# Recognition of a Pseudomonas aeruginosa endonuclease by a minibinder

The target is a DNA/RNA non-specific endonuclease from Pseudomonas aeruginosa.

Target sequence: MVEGLGKLPAPQGPKGTGTALREVEVSSGSKGSWTKELNKPEPNTIYKVDGNKTYQTDSLGRVEKVESNLSLTKSDRNTYQQCIAGKCGVSGDEGGHLIASIFNGPGEKLNLLPMNGNLNKGAWKSMENTWSSALKQGQMVSVKIEPVYSGSSVRPDRFTVRYSIDGGRPVIVDFKNSPGGI

Starting binder: QNLLANYSDEEVEKAAKAVKKMVEEEGEDLKDELKEVEAQMKEEDEEDRAFIKRFIKHMKKLIQ

The predicted pose of the binder on its target:
């Protein structure tokens, strides 16, 4: 008898349970050959991307978690998708990369979220610079990023980031999705 | 809800200008980006294609 997550002995039934999430193993794309599945993320799915990134979507198809062992490999940007993710700047948001392109972050929609432009260019980028500096020194960097949503909004209210360098003590950073991350 | 279907022509024009700015900041050519968007249109559902066609129209104006 398999039970749902946090569930007691007799669930309502096997269907509609928090069944093991569908897992998809894919490579991210590049200009001229973007990966279709990553531009149309499905709900309740685990995407294992490029062998070093794991995304999880929620019941509304929103990314709720990405984990990665970072590397310095510049990926292509999808400027159109990035524009759309941030409503092309109409609201002061940008299409923020969860995993930056300098760390081989996918250019597809799965890796793009509305992010306040000031946060994206400021505190978030500063955090990424810490990661890139560590990698350039030959250190290992592991990250976990969890966008946090309200209701059915596709715009996260905030991001919880946990990262470690060389397996050391994790650093935890919480950013509100607003100017300065505060 | 499909936010793309609700863009006014003015908003689509602003979107195209935003893409132009991003492309220029990366040191790339807007003509090449137009080809990218045209390729992406072929992979989209009918609803999204309507928006992309409007978007392409404005990109072409900016290239002239």
């Amino acid at each position: 008898m398999v039970e749902g997550l946090g569930k007691l002995p007799a669930p309502q039934g096997p269907k509609g349970t928090g069944t093991a999430l569908r897992e998809v193993e894919v490579s991210s794309g590049s200009k001229g050959s973007w990966t279709k599945e990553l531009n149309k993320p499905e709900p309740n799915t685990i995407y294992k991307v490029d062998g070093n990134k794991t995304y999880q979507t929620d019941s509304l198809g929103r990314v709720e978690k990405v984990e990665s062992n970072l590397s310095l490999t510049k990926s292509d940007r999808n400027t159109y998708q990035q524009c759309i993710a941030g409503k092309c700047g109409v609201s002061g948001d940008e299409g923020g990369h969860l995993i930056a392109s300098i760390f081989n972050g996918p250019g597809e929609k799965l890796n793009l979220l509305p992010m306040n432009g000031n946060l994206n260019k400021g505190a978030w980028k500063s955090m990424e610079n810490t990661w890139s500096s560590a990698l350039k020194q030959g250190q290992m960097v592991s990250v976990k990023i969890e966008p946090v949503y309200s209701g059915s909004s596709v715009r996260p209210d905030r991001f919880t980031v946990r990262y470690s360098i060389d397996g050391g003590r994790p650093v935890i950073v919480d950013f509100k999705n607003s100017p300065g991350g505060i | 809800q499909n936010l793309l279907a609700n863009y006014s022509d003015e908003e689509v024009e602003k979107a195209a200008k935003a893409v132009k700015k991003m492309v220029e900041e990366e040191g790339e050519d807007l003509k090449d980006e137009l080809k990218e968007v045209e390729a992406q249109m072929k992979e989209e559902d009918e609803e999204d294609r309507a928006f992309i066609k409007r978007f392409i129209k404005h990109m072409k104006k900016l290239i002239q």

All structures and effects described here come from computation, not from experiment.

## The target's Lys31 to Lys40 stretch and the Cys88 edge

The first design makes the binder swaps Val23Ile + Glu43Arg, and predicted affinity falls. In the starting binder, Val23 on helix 1 grazes target Thr79, while Glu43 on helix 2 lies against target Lys36. The variant cannot be placed reliably, so its contacts are unknown. Arginine beside a lysine may be repelled, although the two swaps cannot be separated.

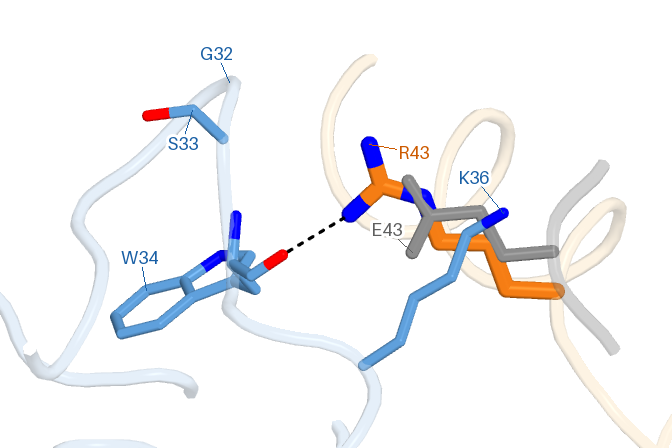
Glu43Arg near target Gly32, Ser33, Trp34 and Lys36, with the old side chain gray, the new one orange and target residues blue. These views use one predicted model apiece and draw its polar contacts as dashes; the discussion ignores those that don't recur across predictions.

Ala15Pro + Glu44Leu is predicted to be harmful. Binder Ala15 originally rests against target Cys88, and Glu44, in a binder loop, forms a salt bridge with target Lys40. No dependable model of the complex emerges. Proline could distort helix 1, and leucine has no charge to offer a lysine.

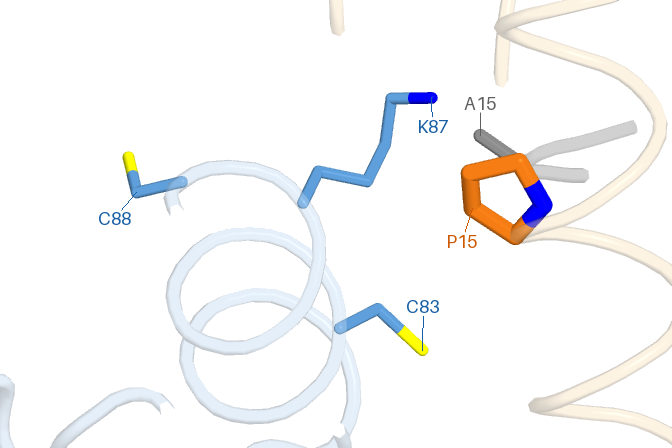
Ala15Pro beside target Cys83, Lys87 and Cys88.

With Glu36Leu + Phe55Gly, predicted affinity decreases sharply. Binder Glu36 lies along target Lys31 and hydrogen-bonds to Trp34 and the Gly32 backbone, while Phe55 on binder helix 3 meets target Tyr80. The new arrangement is uncertain, but a leucine side chain cannot make those bonds, and glycine both removes an aromatic surface and tends to loosen a helix.

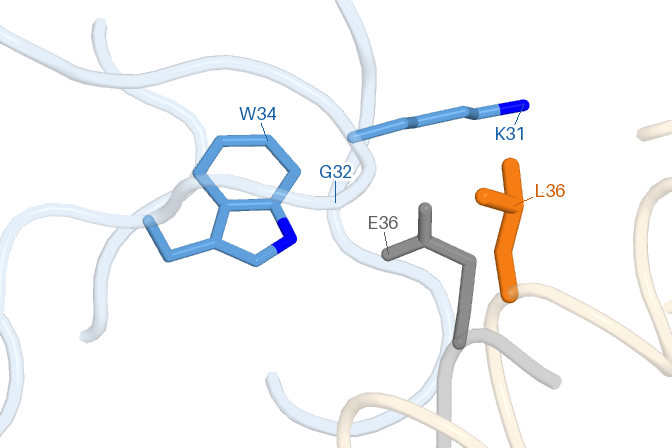
Glu36Leu beside target Lys31, Gly32 and Trp34.

## Around the target's Thr79 to Cys88 helix

The predicted effect of Ala18Leu + Met22Asp is negative. On binder helix 1, Ala18 only brushes target Cys88, whereas Met22 sits against target Thr79 and Gln82. Again the binder has no trustworthy placement. A short, charged aspartate is probably a poor substitute for methionine's flexible nonpolar chain.

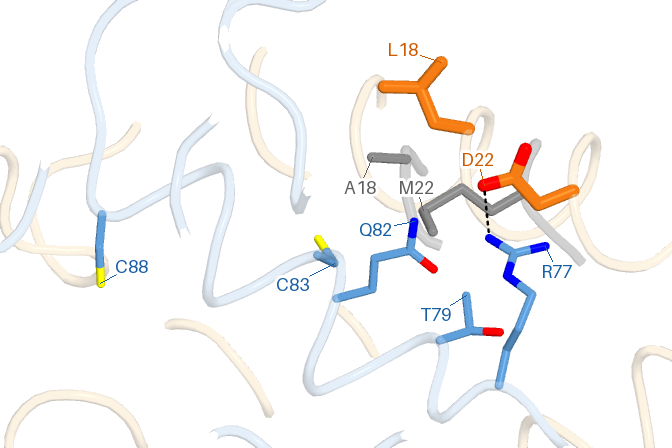
Met22Asp and Ala18Leu near target Arg77, Thr79, Gln82, Cys83 and Cys88.

Ala15Leu + Glu43Gln + Ile52Thr makes predicted affinity rise substantially. Binder position 15 trades alanine's contact with target Cys88 for leucine's broader fit against Cys83, Ile84 and Lys87. Binder Gln43 stays against target Lys36 and adds a hydrogen bond to the Trp34 backbone, which an amide can donate and a carboxylate cannot. On helix 3, Thr52 keeps isoleucine's contact with target Tyr80 and also hydrogen-bonds to it.

Binder Met22 now reaches target Cys83 as well, although the salt bridges from binder Glu33 and Glu44 disappear. Any of the three swaps could contribute, and all are carried forward in the best design so far.

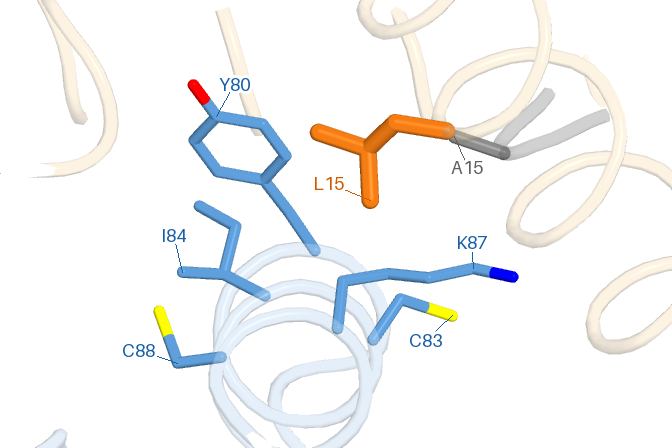
Ala15Leu among target Tyr80, Cys83, Ile84, Lys87 and Cys88.

Predicted affinity falls steeply when Ala18Ile + Glu38Lys + Asp48Met is added. On binder helix 3, Asp48 pairs with target Lys40, whereas methionine lies against target Tyr80 instead. Binder Ile18 makes firmer contact with target Cys83 than alanine did, but binder Met22 loses that same partner, which suggests crowding. Position 38 has no lasting target contact in either form. The new nonpolar contacts may be poor compensation for a salt bridge.

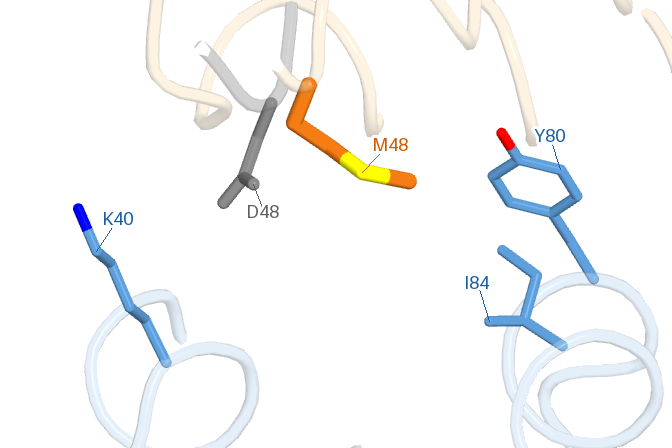
Asp48Met near target Lys40, Tyr80 and Ile84.

## Flanking charges and the Tyr80 surface

Glu26Tyr + Asp45Phe has a negative predicted effect. Glu26 on binder helix 1 forms a salt bridge with target Arg77, while tyrosine leans on that arginine and hydrogen-bonds to it and to Gln82. In the binder loop, Asp45 gives up its salt bridge to target Lys40, and phenylalanine rests against Lys36 and Lys40. Binder Tyr7 also loses a hydrogen bond to the target's Lys87 backbone. Aromatic rings may suit these charged surroundings less well than acids do.

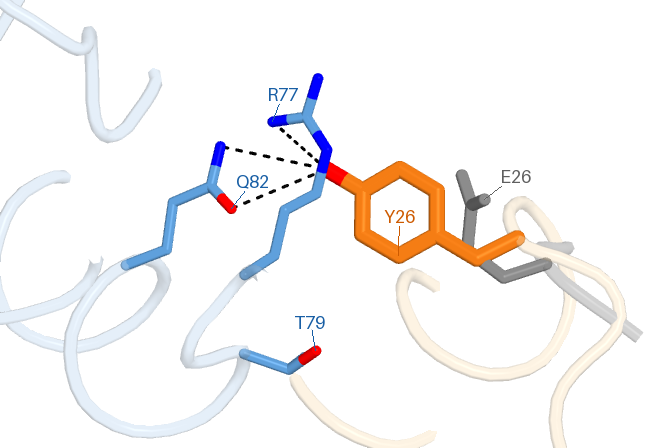
Glu26Tyr beside target Arg77, Thr79 and Gln82.

Glu44Leu + Phe51Lys is predicted to be very harmful. Binder position 44 has no persistent target contact before or after, and on helix 3, Phe51's light touch on target Tyr80 vanishes with lysine. Elsewhere, binder Leu4 leaves target Ile84. These modest changes hardly explain so large a loss; the phenylalanine may help to hold the binder's own helices together.

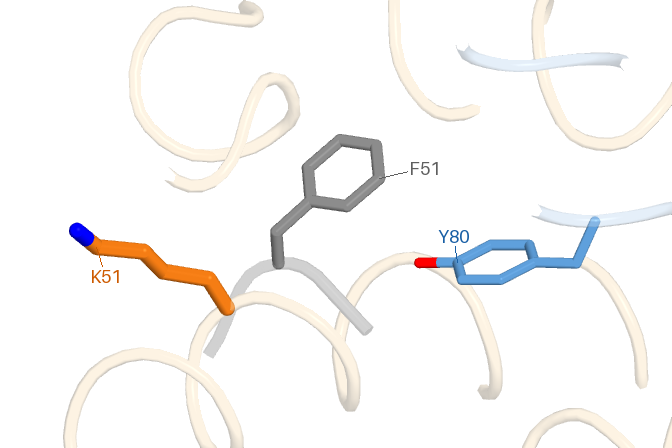
Phe51Lys near target Tyr80.

For Val37Phe + Asp45Glu, predicted affinity decreases markedly. Position 37 on binder helix 2 touches target Tyr80 as either valine or phenylalanine. The longer acid at binder position 45 switches from target Lys40 to Lys36, and binder Glu47 takes up Lys40. Backbone hydrogen bonds are lost between binder Tyr7 and target Lys87, and between binder Glu33 and target Tyr80. The bulkier ring may shift the binder, so even conserved charge and new salt bridges give no guarantee.

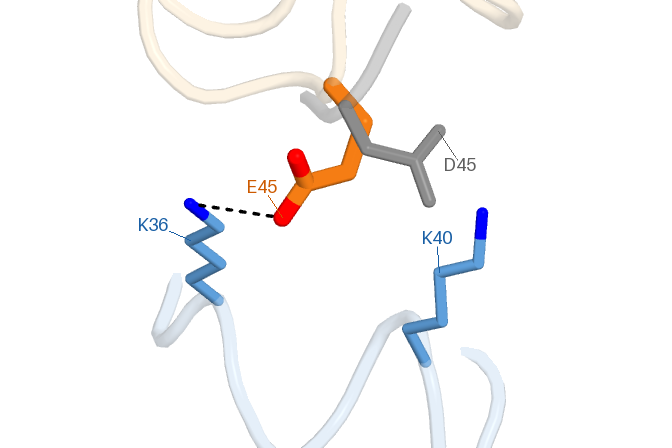
Asp45Glu near target Lys36 and Lys40.

Predicted affinity increases with Val19Phe + Glu44Gln. On binder helix 1, Val19 touches only target Cys83, but phenylalanine spans Thr79, Tyr80 and Cys83. Binder Gln44 just skims target Tyr80 and Gln81, where glutamate had no stable partner. Binder Glu33 regains its salt bridge to target Lys31 while losing its bond to the Tyr80 backbone. Fuller coverage of the target helix by the ring is a plausible cause, though it is not tested alone. Both swaps join the best design so far.

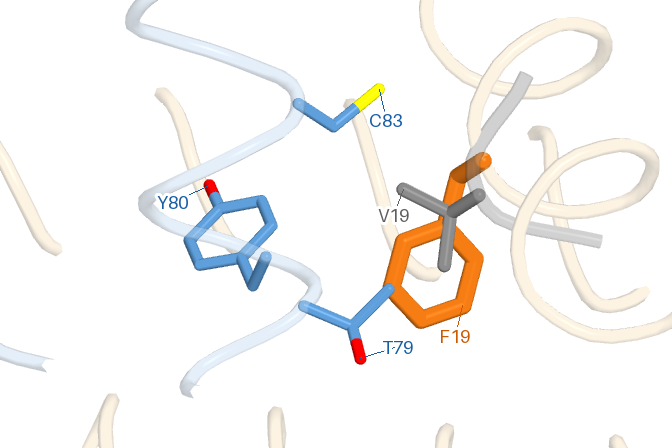
Val19Phe against target Thr79, Tyr80 and Cys83.

## The Trp34 loop and the far end of the target helix

Asn2Met + Gln43Phe + Phe51Met is predicted to be harmful. Near the binder's N terminus, Asn2 hydrogen-bonds to the backbone of target Cys88, which methionine merely grazes. Binder Phe43 settles against target Ser33, without glutamine's bond to the Trp34 backbone. Position 51 stays in marginal contact with target Tyr80. The likeliest cost is the removal of two amides that each engaged the target's backbone.

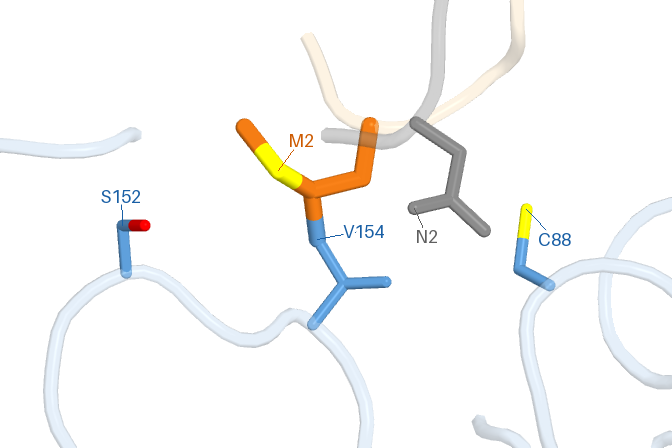
Asn2Met near target Cys88, Ser152 and Val154.

Leu15Met + Ala18Tyr + Glu36Val brings a large fall in predicted affinity. Of leucine's three target partners, binder Met15 keeps only Lys87, while Tyr18 moves onto target Cys83. Binder Val36 still touches target Lys31 but lacks glutamate's hydrogen bonds to Gly32 and Trp34. Two separate patches thus lose contacts together, and either could account for the result.

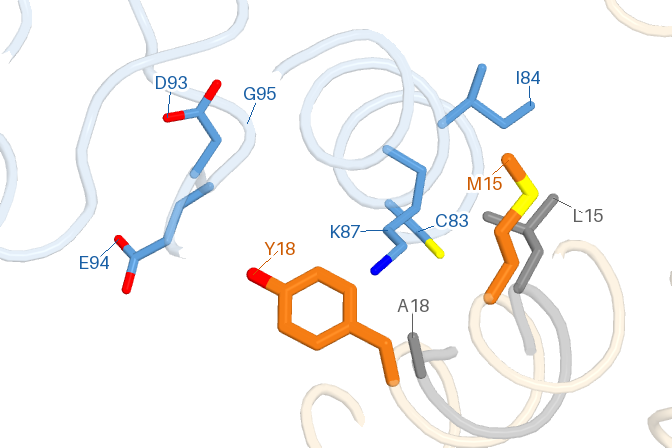
Leu15Met and Ala18Tyr near target Cys83, Ile84, Lys87, Asp93, Glu94 and Gly95.

The predicted effect of Glu26Gln + Glu36Asp is positive. By now binder Glu26 is only loosely associated with target Arg77, Thr79 and Gln82, and glutamine forms a definite hydrogen bond to Thr79. Binder Asp36 preserves glutamate's contact with target Lys31 and its bonds to Gly32 and Trp34, and also nestles against Trp34.

Nearby, binder Ala39 reaches target Gly32, and binder Glu33 and Gln40 gain hydrogen bonds to target Thr79 and Gln81, respectively. The shorter acid may draw helix 2 closer, though credit belongs to the pair. Both swaps are kept in the best design so far.

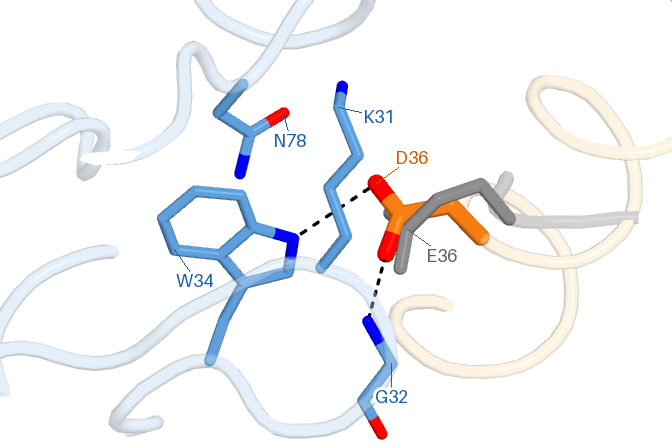
Glu36Asp beside target Lys31, Gly32, Trp34 and Asn78.

## Contacts with target Trp34, Tyr80 and Ile84

Under Gln43Glu + Thr52Ala, predicted affinity decreases. Restoring glutamate at binder position 43 removes the bond to the target's Trp34 backbone and leaves only a glancing contact with Lys36, despite the opposite charges. Binder Ala52 lacks threonine's hydroxyl and scarcely reaches target Tyr80. The result supports the joint value of these two polar side chains without ranking them.

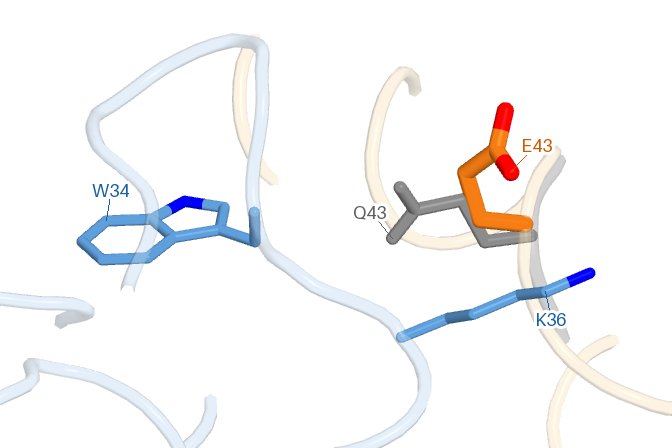
Gln43Glu beside target Trp34 and Lys36.

Glu33His + Gln40Trp has a strongly negative predicted effect. On binder helix 2, Glu33 forms a salt bridge with target Lys31 and a hydrogen bond with Thr79, whereas histidine only skims them. Binder Gln40 lies against target Trp34 and hydrogen-bonds to Asn78 and Gln81; tryptophan instead contacts Lys36, Asn39 and Tyr80. Binder Thr52 also stops packing against Tyr80. Binder Asp45 and Glu47 gain salt bridges, but these apparently cannot replace the central polar network.

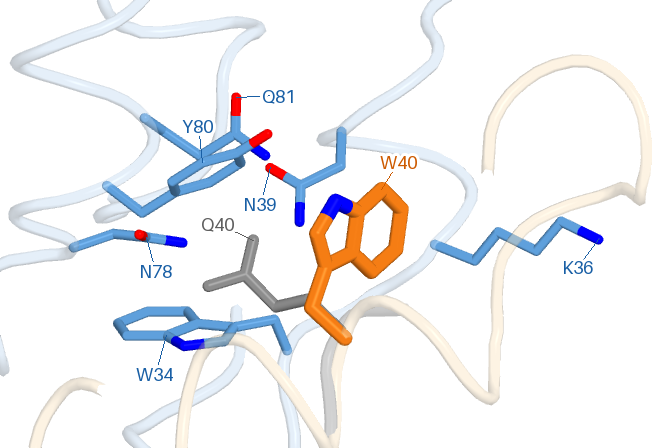
Gln40Trp among target Trp34, Lys36, Asn39, Asn78, Tyr80 and Gln81.

Predicted affinity falls with Leu15Trp + Ala39Arg + Gln43Leu. Binder Trp15 retains target Ile84 and Lys87 but, despite its size, misses Cys83. Binder Arg39 touches target Gly32 just as alanine did. Binder Leu43 keeps target Lys36 and forfeits the bond to the Trp34 backbone, while binder Asp36 loses its packing on Trp34. Extra bulk seems to offer little in exchange.

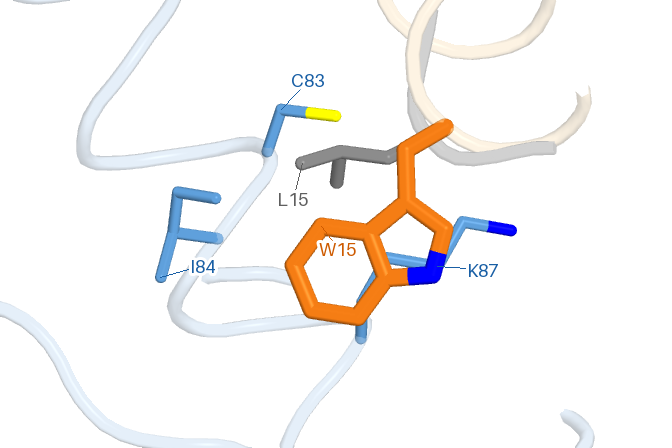
Leu15Trp beside target Cys83, Ile84 and Lys87.

## The interface as a whole

The best design overall carries Ala15Leu + Val19Phe + Glu26Gln + Glu36Asp + Glu43Gln + Glu44Gln + Ile52Thr. Its predicted affinity is far higher than that of the starting binder, and its interface is modelled with confidence.

Final binder: QNLLANYSDEEVEKLAKAFKKMVEEQGEDLKDELKDVEAQMKQQDEEDRAFTKRFIKHMKKLIQ

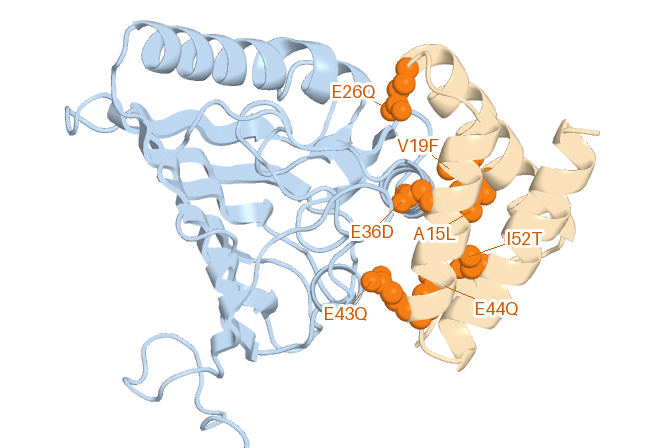
The final complex, with the target pale blue, the binder pale orange and side chains that differ from the start as orange spheres.

Along the target helix, the predictions favor fitted nonpolar side chains. Binder Leu15 covers target Cys83, Ile84 and Lys87, Phe19 covers Thr79 and Tyr80, and Met22 lies against Thr79, Gln82 and Cys83. Binder Val37, Phe55 and the hydrogen-bonding Thr52 gather around target Tyr80.

The target's loops and the start of its helix call for polar partners. The favored binder has a short acid at 36 for target Gly32 and Trp34, and glutamate at 33 for Lys31 and Thr79. Its glutamines at 26, 40 and 43 bond to target Thr79, to Asn78 and Gln81, and to the Trp34 backbone, respectively. Binder aspartates at 45 and 48 pair with target Lys40.

Because swaps always come in groups, the warnings are tentative. The predictions disfavor designs that enlarge binder Ala18 or Val37, replace Leu15 or Phe51, or put proline or glycine into the helices. Most consistently, they disfavor trading a hydrogen bond or salt bridge for a nonpolar or bulky side chain, as at binder positions 36, 40, 43, 45 and 48.